# Mutating a minibinder against Neisseria single-stranded DNA-binding protein

The target is single-stranded DNA-binding protein from Neisseria.

Target sequence: MPYDNTLHLMGFLGSDPEGGYFNDGTAHAKLSLAVNEKRRGRNGEQIEHTEWFSILLREKSAEFAMQYLKKGNCVSVWGSIWSRHFTDKQGSERTLYEVRGNKVKFISAKQSEVSERDTGDGGAAAYLG

Starting binder sequence: MYKKVIEVLKKSDFYKDKSESESEIDAIIDGKKYTIYVFRDPDGTIVPFLVDENGKQVSVWYY

The two are predicted to dock like this:
Amino acid sequence: MPYDNTLHLMGFLGSDPEGGYFNDGTAHAKLSLAVNEKRRGRNGEQIEHTEWFSILLREKSAEFAMQYLKKGNCVSVWGSIWSRHFTDKQGSERTLYEVRGNKVKFISAKQSEVSERDTGDGGAAAYLG
Amino acid sequence: MYKKVIEVLKKSDFYKDKSESESEIDAIIDGKKYTIYVFRDPDGTIVPFLVDENGKQVSVWYY
Repeated sequence: MPYDNTLHLMGFLGSDPEGGYFNDGTAHAKLSLAVNEKRRGRNGEQIEHTEWFSILLREKSAEFAMQYLKKGNCVSVWGSIWSRHFTDKQGSERTLYEVRGNKVKFISAKQSEVSERDTGDGGAAAYLG
Repeated sequence: MYKKVIEVLKKSDFYKDKSESESEIDAIIDGKKYTIYVFRDPDGTIVPFLVDENGKQVSVWYY
């Protein structure tokens, strides 16, 4: 039965990867990836939107992320998206989503040579200063 | 946040009893209430989800 469940995301890490090892020795890690879209609106104005993805890594990709990646790195992630449908203890139906990464590639270390932010959000403004 | 969620999971009966395929764990993390929904897939993968006190999935884990 043919099928496909494939996504590719490229963006900047909003934090250092967090992870570790389960008791059976399996590596795991979570990435917080900011994907920033810039486009023009109908009136020529610049519209900017940042979409955040939480990505679960396992085994070799998790080990790579924990060892080599850090906040501010630009990375590409290939993986799949999954959903879970269940009824919680209070009887409410829930659908929760996850992105499972199976390949991660380091693209670059930082957005720019100088990056200072006064805000607490995940947005990044790269400028020379 | 992910590391703190994993720490909570490793202390739970779900983590200790590999026959359990899902669990719902109430937790306080950094002074806030959360619900952790965790699943064990057939290949052994543990997949946690974090839901805040308003019932919303936490998809952005700190910035």

Every structure and every effect on binding described here comes from computational models of the complex, not from measurement.

## Round 1: Y37L + F39V

The starting binder is the first parent sequence. On its second strand, Y37 lies against target F86, D88, R94 and L96 and hydrogen-bonds to R94, while binder F39 rests on target R84 and F86.

With leucine and valine in their places, predicted affinity is lower. The variant has no reliable pose, but two smaller side chains may cover this patch less well.

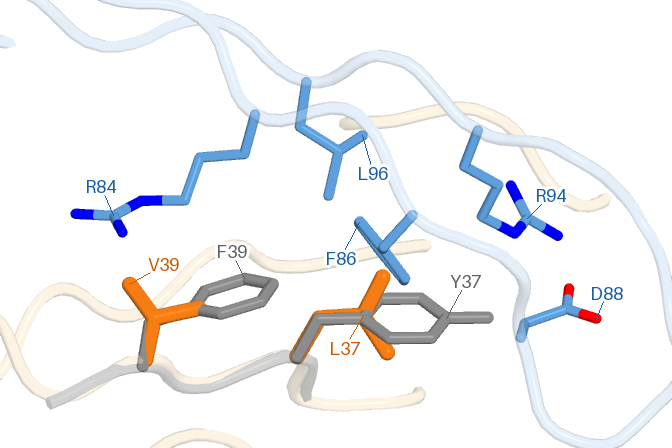
Y37L + F39V on the parent's pose, with old side chains in gray, new ones in orange and target R84, F86, D88, R94 and L96 in blue. Dashes in these pictures mark polar contacts in a single prediction; some don't hold up in repeat predictions, and the text doesn't count them.

## Round 2: Y37S + F39M

The same two binder rings, both touching target F86, now become a small, polar serine and a flexible methionine.

This variant is predicted to bind much more weakly. Its placement is uncertain, so lost packing around target F86 is only a plausible explanation.

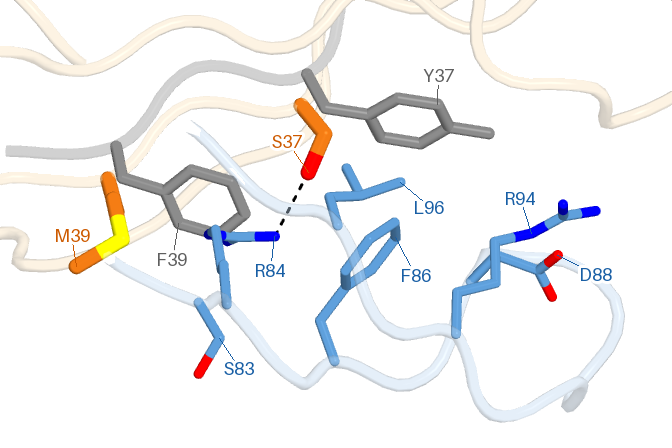
Y37S + F39M near target R84, F86, D88, R94 and L96.

## Round 3: E24F + G55R

Binder E24, on the first strand, touches target K89 and makes hydrogen bonds with it involving the backbone. Binder G55, in a loop, hydrogen-bonds through its backbone to target R94.

Predicted affinity is much higher, and the variant becomes the parent sequence. R55 keeps the backbone bond and adds a salt bridge to target D88, which may outweigh its closeness to the positive R94. F24 only rests against target K89, which gains a salt bridge with binder D26 and a hydrogen bond with binder T35. The pose shifts, and binder M1 and Y2 lose their hydrogen bonds to the target. This round cannot separate the two mutations' effects.

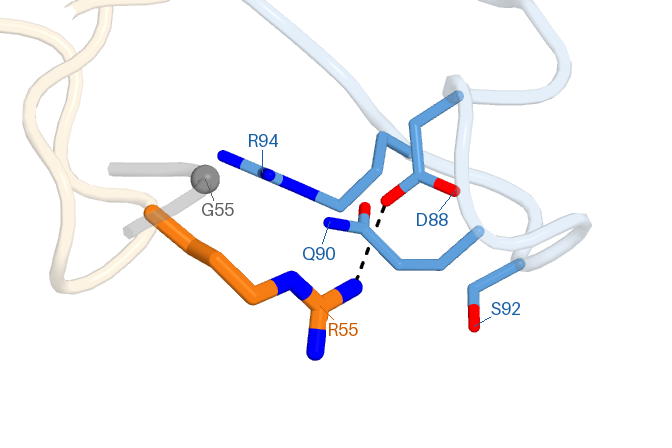
G55R beside target D88, Q90, S92 and R94.

## Round 4: F39L + R55M

In the parent sequence, F39 contacts target R84, F86 and L96, and R55 pairs with target D88.

The double mutant is expected to be a much weaker binder. L39 still reaches target R84 and F86, and M55 keeps the backbone bond to target R94, but methionine cannot form a salt bridge. That loss probably matters, as may the reduced packing of binder positions 39 and 49.

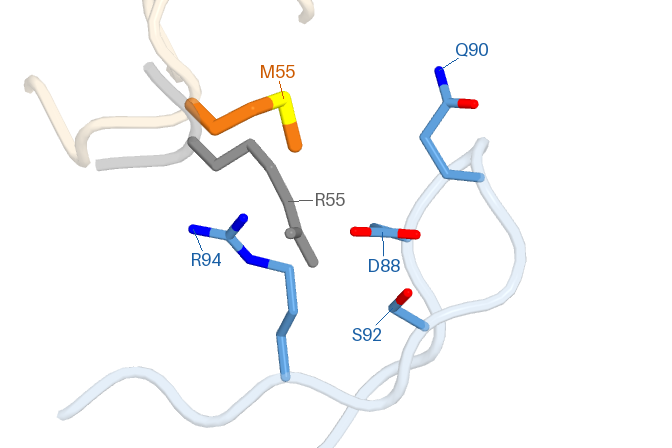
R55M beside target D88, Q90, S92 and R94.

## Round 5: R55K + Q57S

Lysine keeps the positive charge with which binder R55 meets target D88. Serine shortens binder Q57, a loop residue that touches target L96 and hydrogen-bonds to the backbone of target Y97.

Together they are predicted to be very harmful, and no dependable pose emerges. Lysine may not reproduce the geometry of arginine's forked tip, or serine may be too short to reach the target.

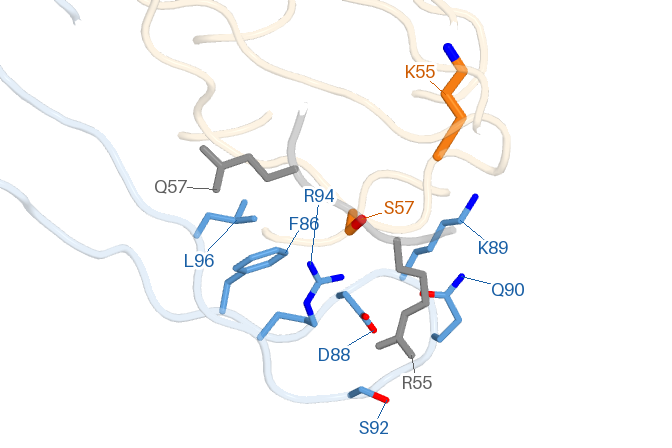
R55K + Q57S on the parent's pose, near target D88, R94 and L96.

## Round 6: Q57M + Y62W

Methionine removes the amide of binder Q57, the partner of target Y97's backbone. Tryptophan enlarges binder Y62, a loop residue nestled among target F22, H28, L56, L57 and R58.

Predicted affinity is far lower. The binder cannot be placed with confidence, though a lost hydrogen bond and an oversized ring are both possible causes.

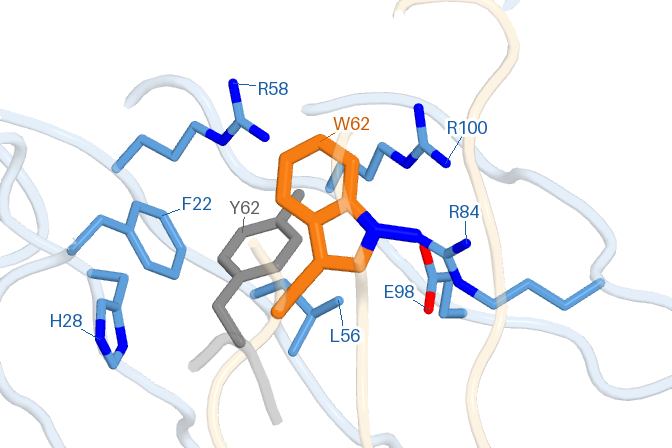
Y62W among target F22, H28, L56 and R58.

## Round 7: Y2F + Y37E

Binder Y2, in the helix, touches target E18 and G19. Binder Y37 now lies on target F86 and D88 and hydrogen-bonds to the backbone of K89.

The pair is predicted to be harmless but no real gain, so the parent sequence stays. F2 still touches target E18, and E37 contacts target F86 and L96. Binder F24 gains packing on target F86 and D88, perhaps compensating, while binder T35 leaves target K89. In this setting, position 37 apparently does not need a ring.

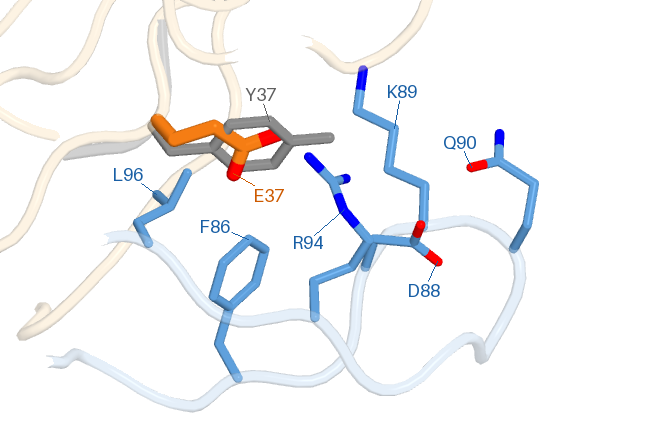
Y37E near target F86, D88, K89 and L96.

## Round 8: V47R + Y62L

Binder V47, on the third strand, sits against target R84. Binder Y62 fills the site around target F22, H28 and L56 to R58.

The variant is predicted to bind far more weakly. R47 forms a salt bridge with target E98 but lies close to target R58, R84 and R100, where repulsion probably outweighs it. L62 no longer reaches target L57, and binder R55 loses its bridge to target D88.

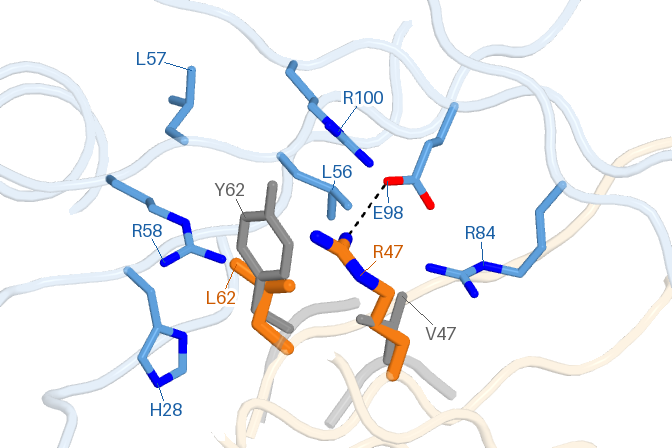
V47R + Y62L near target L56, R58, R84, E98 and R100.

## Round 9: D41N + R55K

These mutations alter two salt bridges, from binder D41 to target R84 and from binder R55 to target D88.

A much weaker binder is expected, with no trustworthy pose. Neutral asparagine gives up an attraction to the target's arginine cluster, and lysine may again be a poor substitute at position 55.

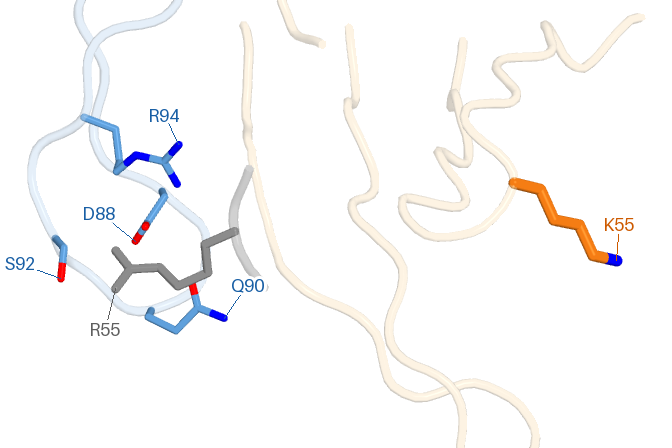
R55K on the parent's pose, beside target D88 and R94.

## Round 10: Y2V + Y37K

Valine replaces binder Y2 next to target E18 and G19, and lysine replaces binder Y37 next to target F86, D88 and K89.

Predicted affinity falls sharply, and the pose is unresolved. Since glutamate is tolerated at 37 in round 7, a positive charge near target K89 and R94 may be the trouble. Losing the ring at binder position 2 could also contribute.

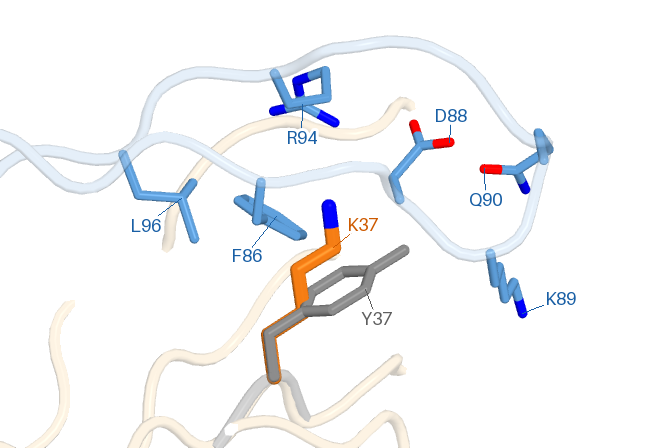
Y37K on the parent's pose, near target F86, D88, K89 and R94.

## Round 11: E22R + F39L

Binder E22, on the first strand, only grazes target H85 and F86, whereas binder F39 sits against target R84, F86 and L96.

The combination is predicted to be very harmful. There are no reliable contacts to explain why, though reversing a charge near a basic surface and shrinking F39 could each be costly.

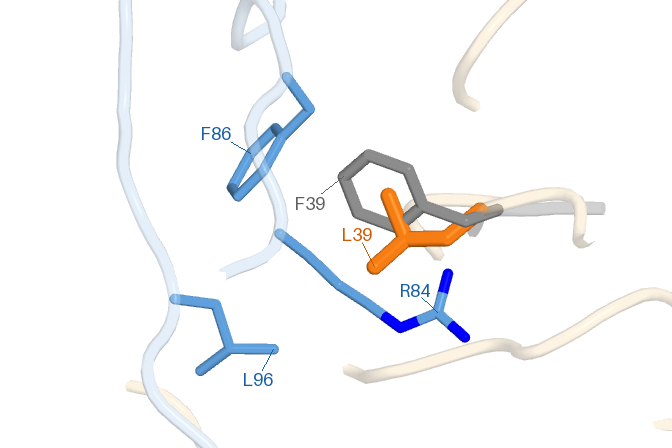
F39L with target R84, F86 and L96.

## Round 12: F24E + Y63F

Binder F24, which leans on target K89, returns to glutamate. The binder's last residue, Y63, brushes target F22 and H28 and now loses its hydroxyl.

This variant is predicted to bind more tightly and becomes the parent sequence. E24 regains its hydrogen bonds with target K89, while binder D26 and T35 lose their polar links to it. Binder Y37 gains contact with target L96, and F63 remains peripheral. The restored bonds may explain the gain, but Y63F could share in it. In hindsight, G55R looks the likelier source of the round 3 improvement.

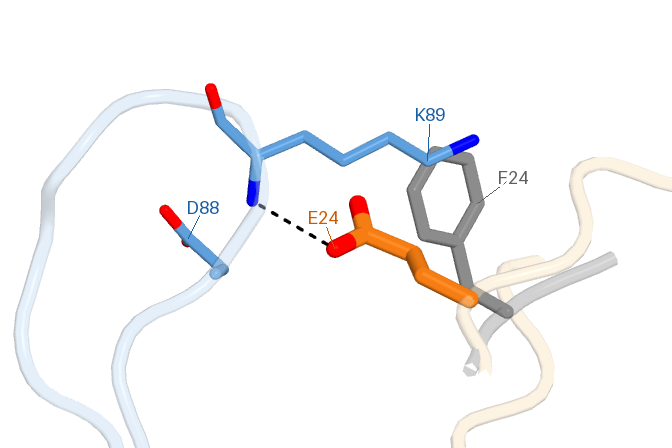
F24E beside target D88 and K89.

## Round 13: F39I + Y62D

Binder F39 covers target R84 and F86, and binder Y62 spans target F22, H28 and L56 to R58.

With isoleucine and aspartate there, predicted affinity is much lower. No pose is convincing, perhaps because two separate patches each lose an aromatic ring.

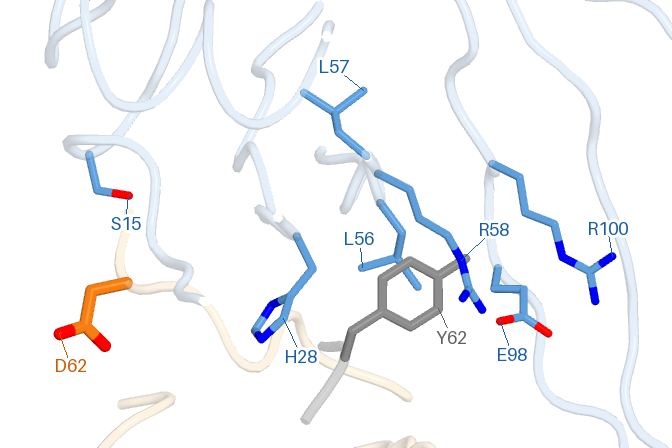
Y62D on the parent's pose, near target H28, L56, L57 and R58.

## Round 14: F39Y + Q57M

Binder F39, against target R84 and F86, gains a hydroxyl. Binder Q57, which touches target L96 and bonds to the Y97 backbone, becomes nonpolar.

The result is expected to be a weaker binder. Both new residues keep their packing partners, but the bond to target Y97 disappears, as does one from binder E24's backbone to target K89. New contacts elsewhere apparently do not repay these losses.

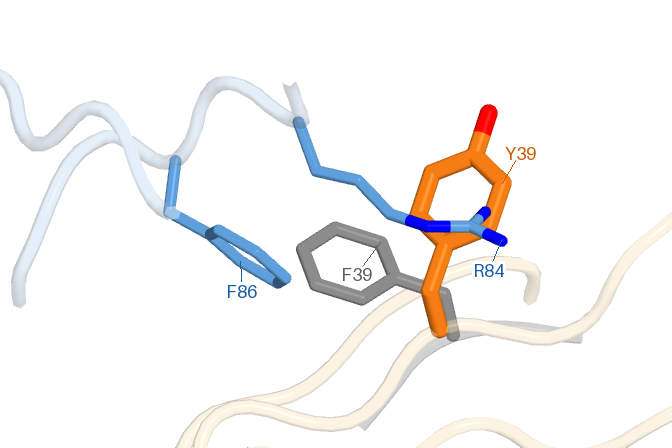
F39Y against target R84 and F86.

## Round 15: Y62D + F63Q

Both of the binder's last two residues turn polar. Y62 is well seated among target F22, H28 and L56 to R58, while F63 just skims F22 and H28.

Predicted affinity drops steeply. Neither new residue holds a consistent contact, the pose shifts, and binder T45 and S59 lose hydrogen bonds to target R58 and K30. Given its broader contacts, Y62 is probably the greater loss.

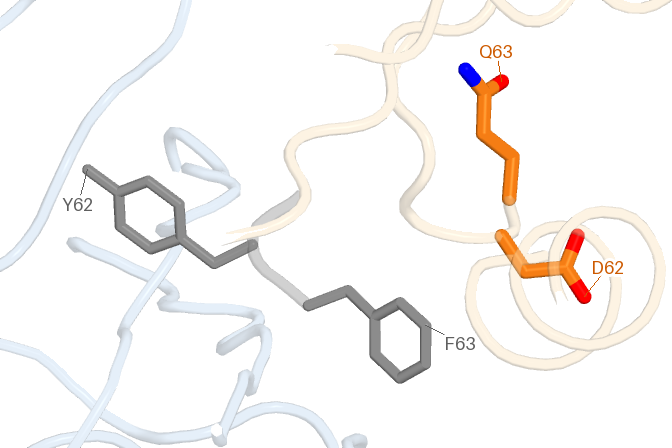
Y62D + F63Q, with the parent binder laid onto the new pose.

## Round 16: F49Y + S59A

Binder F49, on the third strand, lies among target R84, L96, Y97 and E98. Binder S59, on the fourth, hydrogen-bonds to target K30 and S54.

These mutations are predicted to be harmful. Y49 forms hydrogen bonds with target R84 and E98 but packs only against R84 and L96, and A59 hardly reaches its neighbors. The new bonds may not make up for the lost packing and serine hydroxyl.

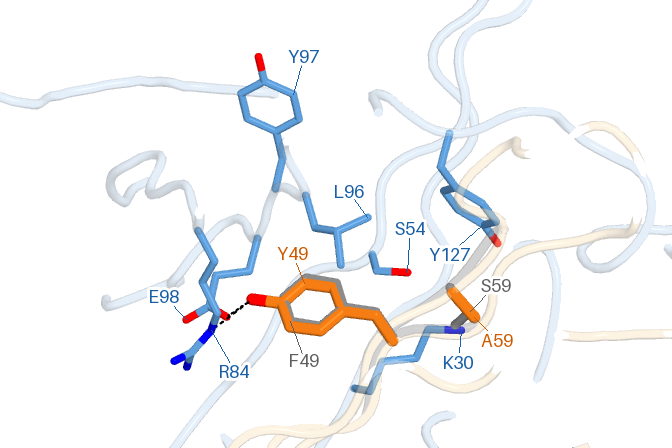
F49Y + S59A near target K30, S54, R84, L96, Y97 and E98.

## Round 17: F39L + D43E

Leucine replaces binder F39 on target R84 and F86. Binder D43, a loop residue paired with target R58, grows by one carbon.

The variant is predicted to bind more weakly. L39 keeps both neighbors, but E43 finds no stable partner, and binder D41 and V47 lose their hold on target R84. Side-chain length may matter here as well as charge.

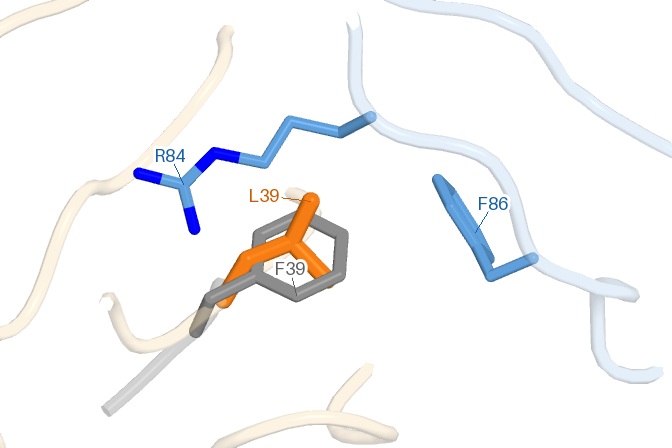
F39L against target R84 and F86.

## The final design: G55R + Y63F

The best design is the parent sequence from round 12, whose predicted affinity is much higher than the starting binder's. Its interface is modelled with confidence. Because position 24 returns to glutamate, only G55R and Y63F remain.

Final sequence: MYKKVIEVLKKSDFYKDKSESESEIDAIIDGKKYTIYVFRDPDGTIVPFLVDENRKQVSVWYF

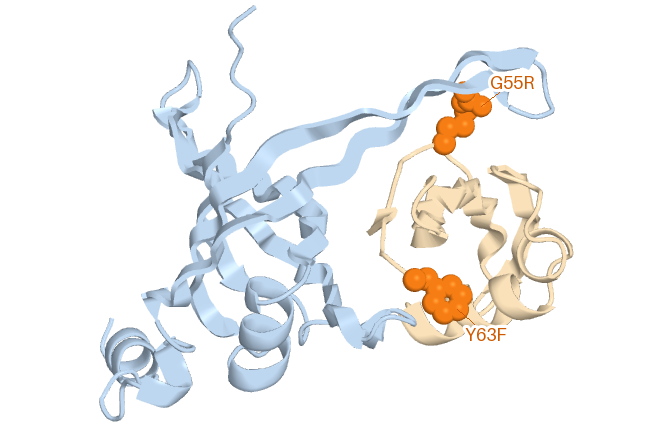
The final complex, with the target in pale blue, the binder in pale orange and the side chains of G55R + Y63F as orange spheres.

## What this target wants from a binder

All mutations come in pairs, so preferences at single positions are inferences.

The predictions favor arginine at binder position 55, bridging to target D88. Facing target R84 and R58, they favor aspartates at 41 and 43 and a small nonpolar residue at 47. Packing appears best served by phenylalanine at 39 over target R84 and F86, phenylalanine at 49 beside target L96, and tyrosine at 62 among target F22, H28 and L56 to R58. Polar residues complete the interface: binder E24 bonds to target K89, binder Q57 to the target Y97 backbone, and binder S59 to target K30 and S54.

There is some latitude at binder positions 2 and 63, which accept phenylalanine, and at 37, which accepts glutamate alongside Y2F. The predictions argue against positive charge at binder positions 22, 37 and 47, against replacing the rings at 39 and 62, and against removing the hydrogen-bonding groups at 57 and 59. Even conservative swaps such as R55K, D43E and F49Y appear only in variants with lower predicted affinity.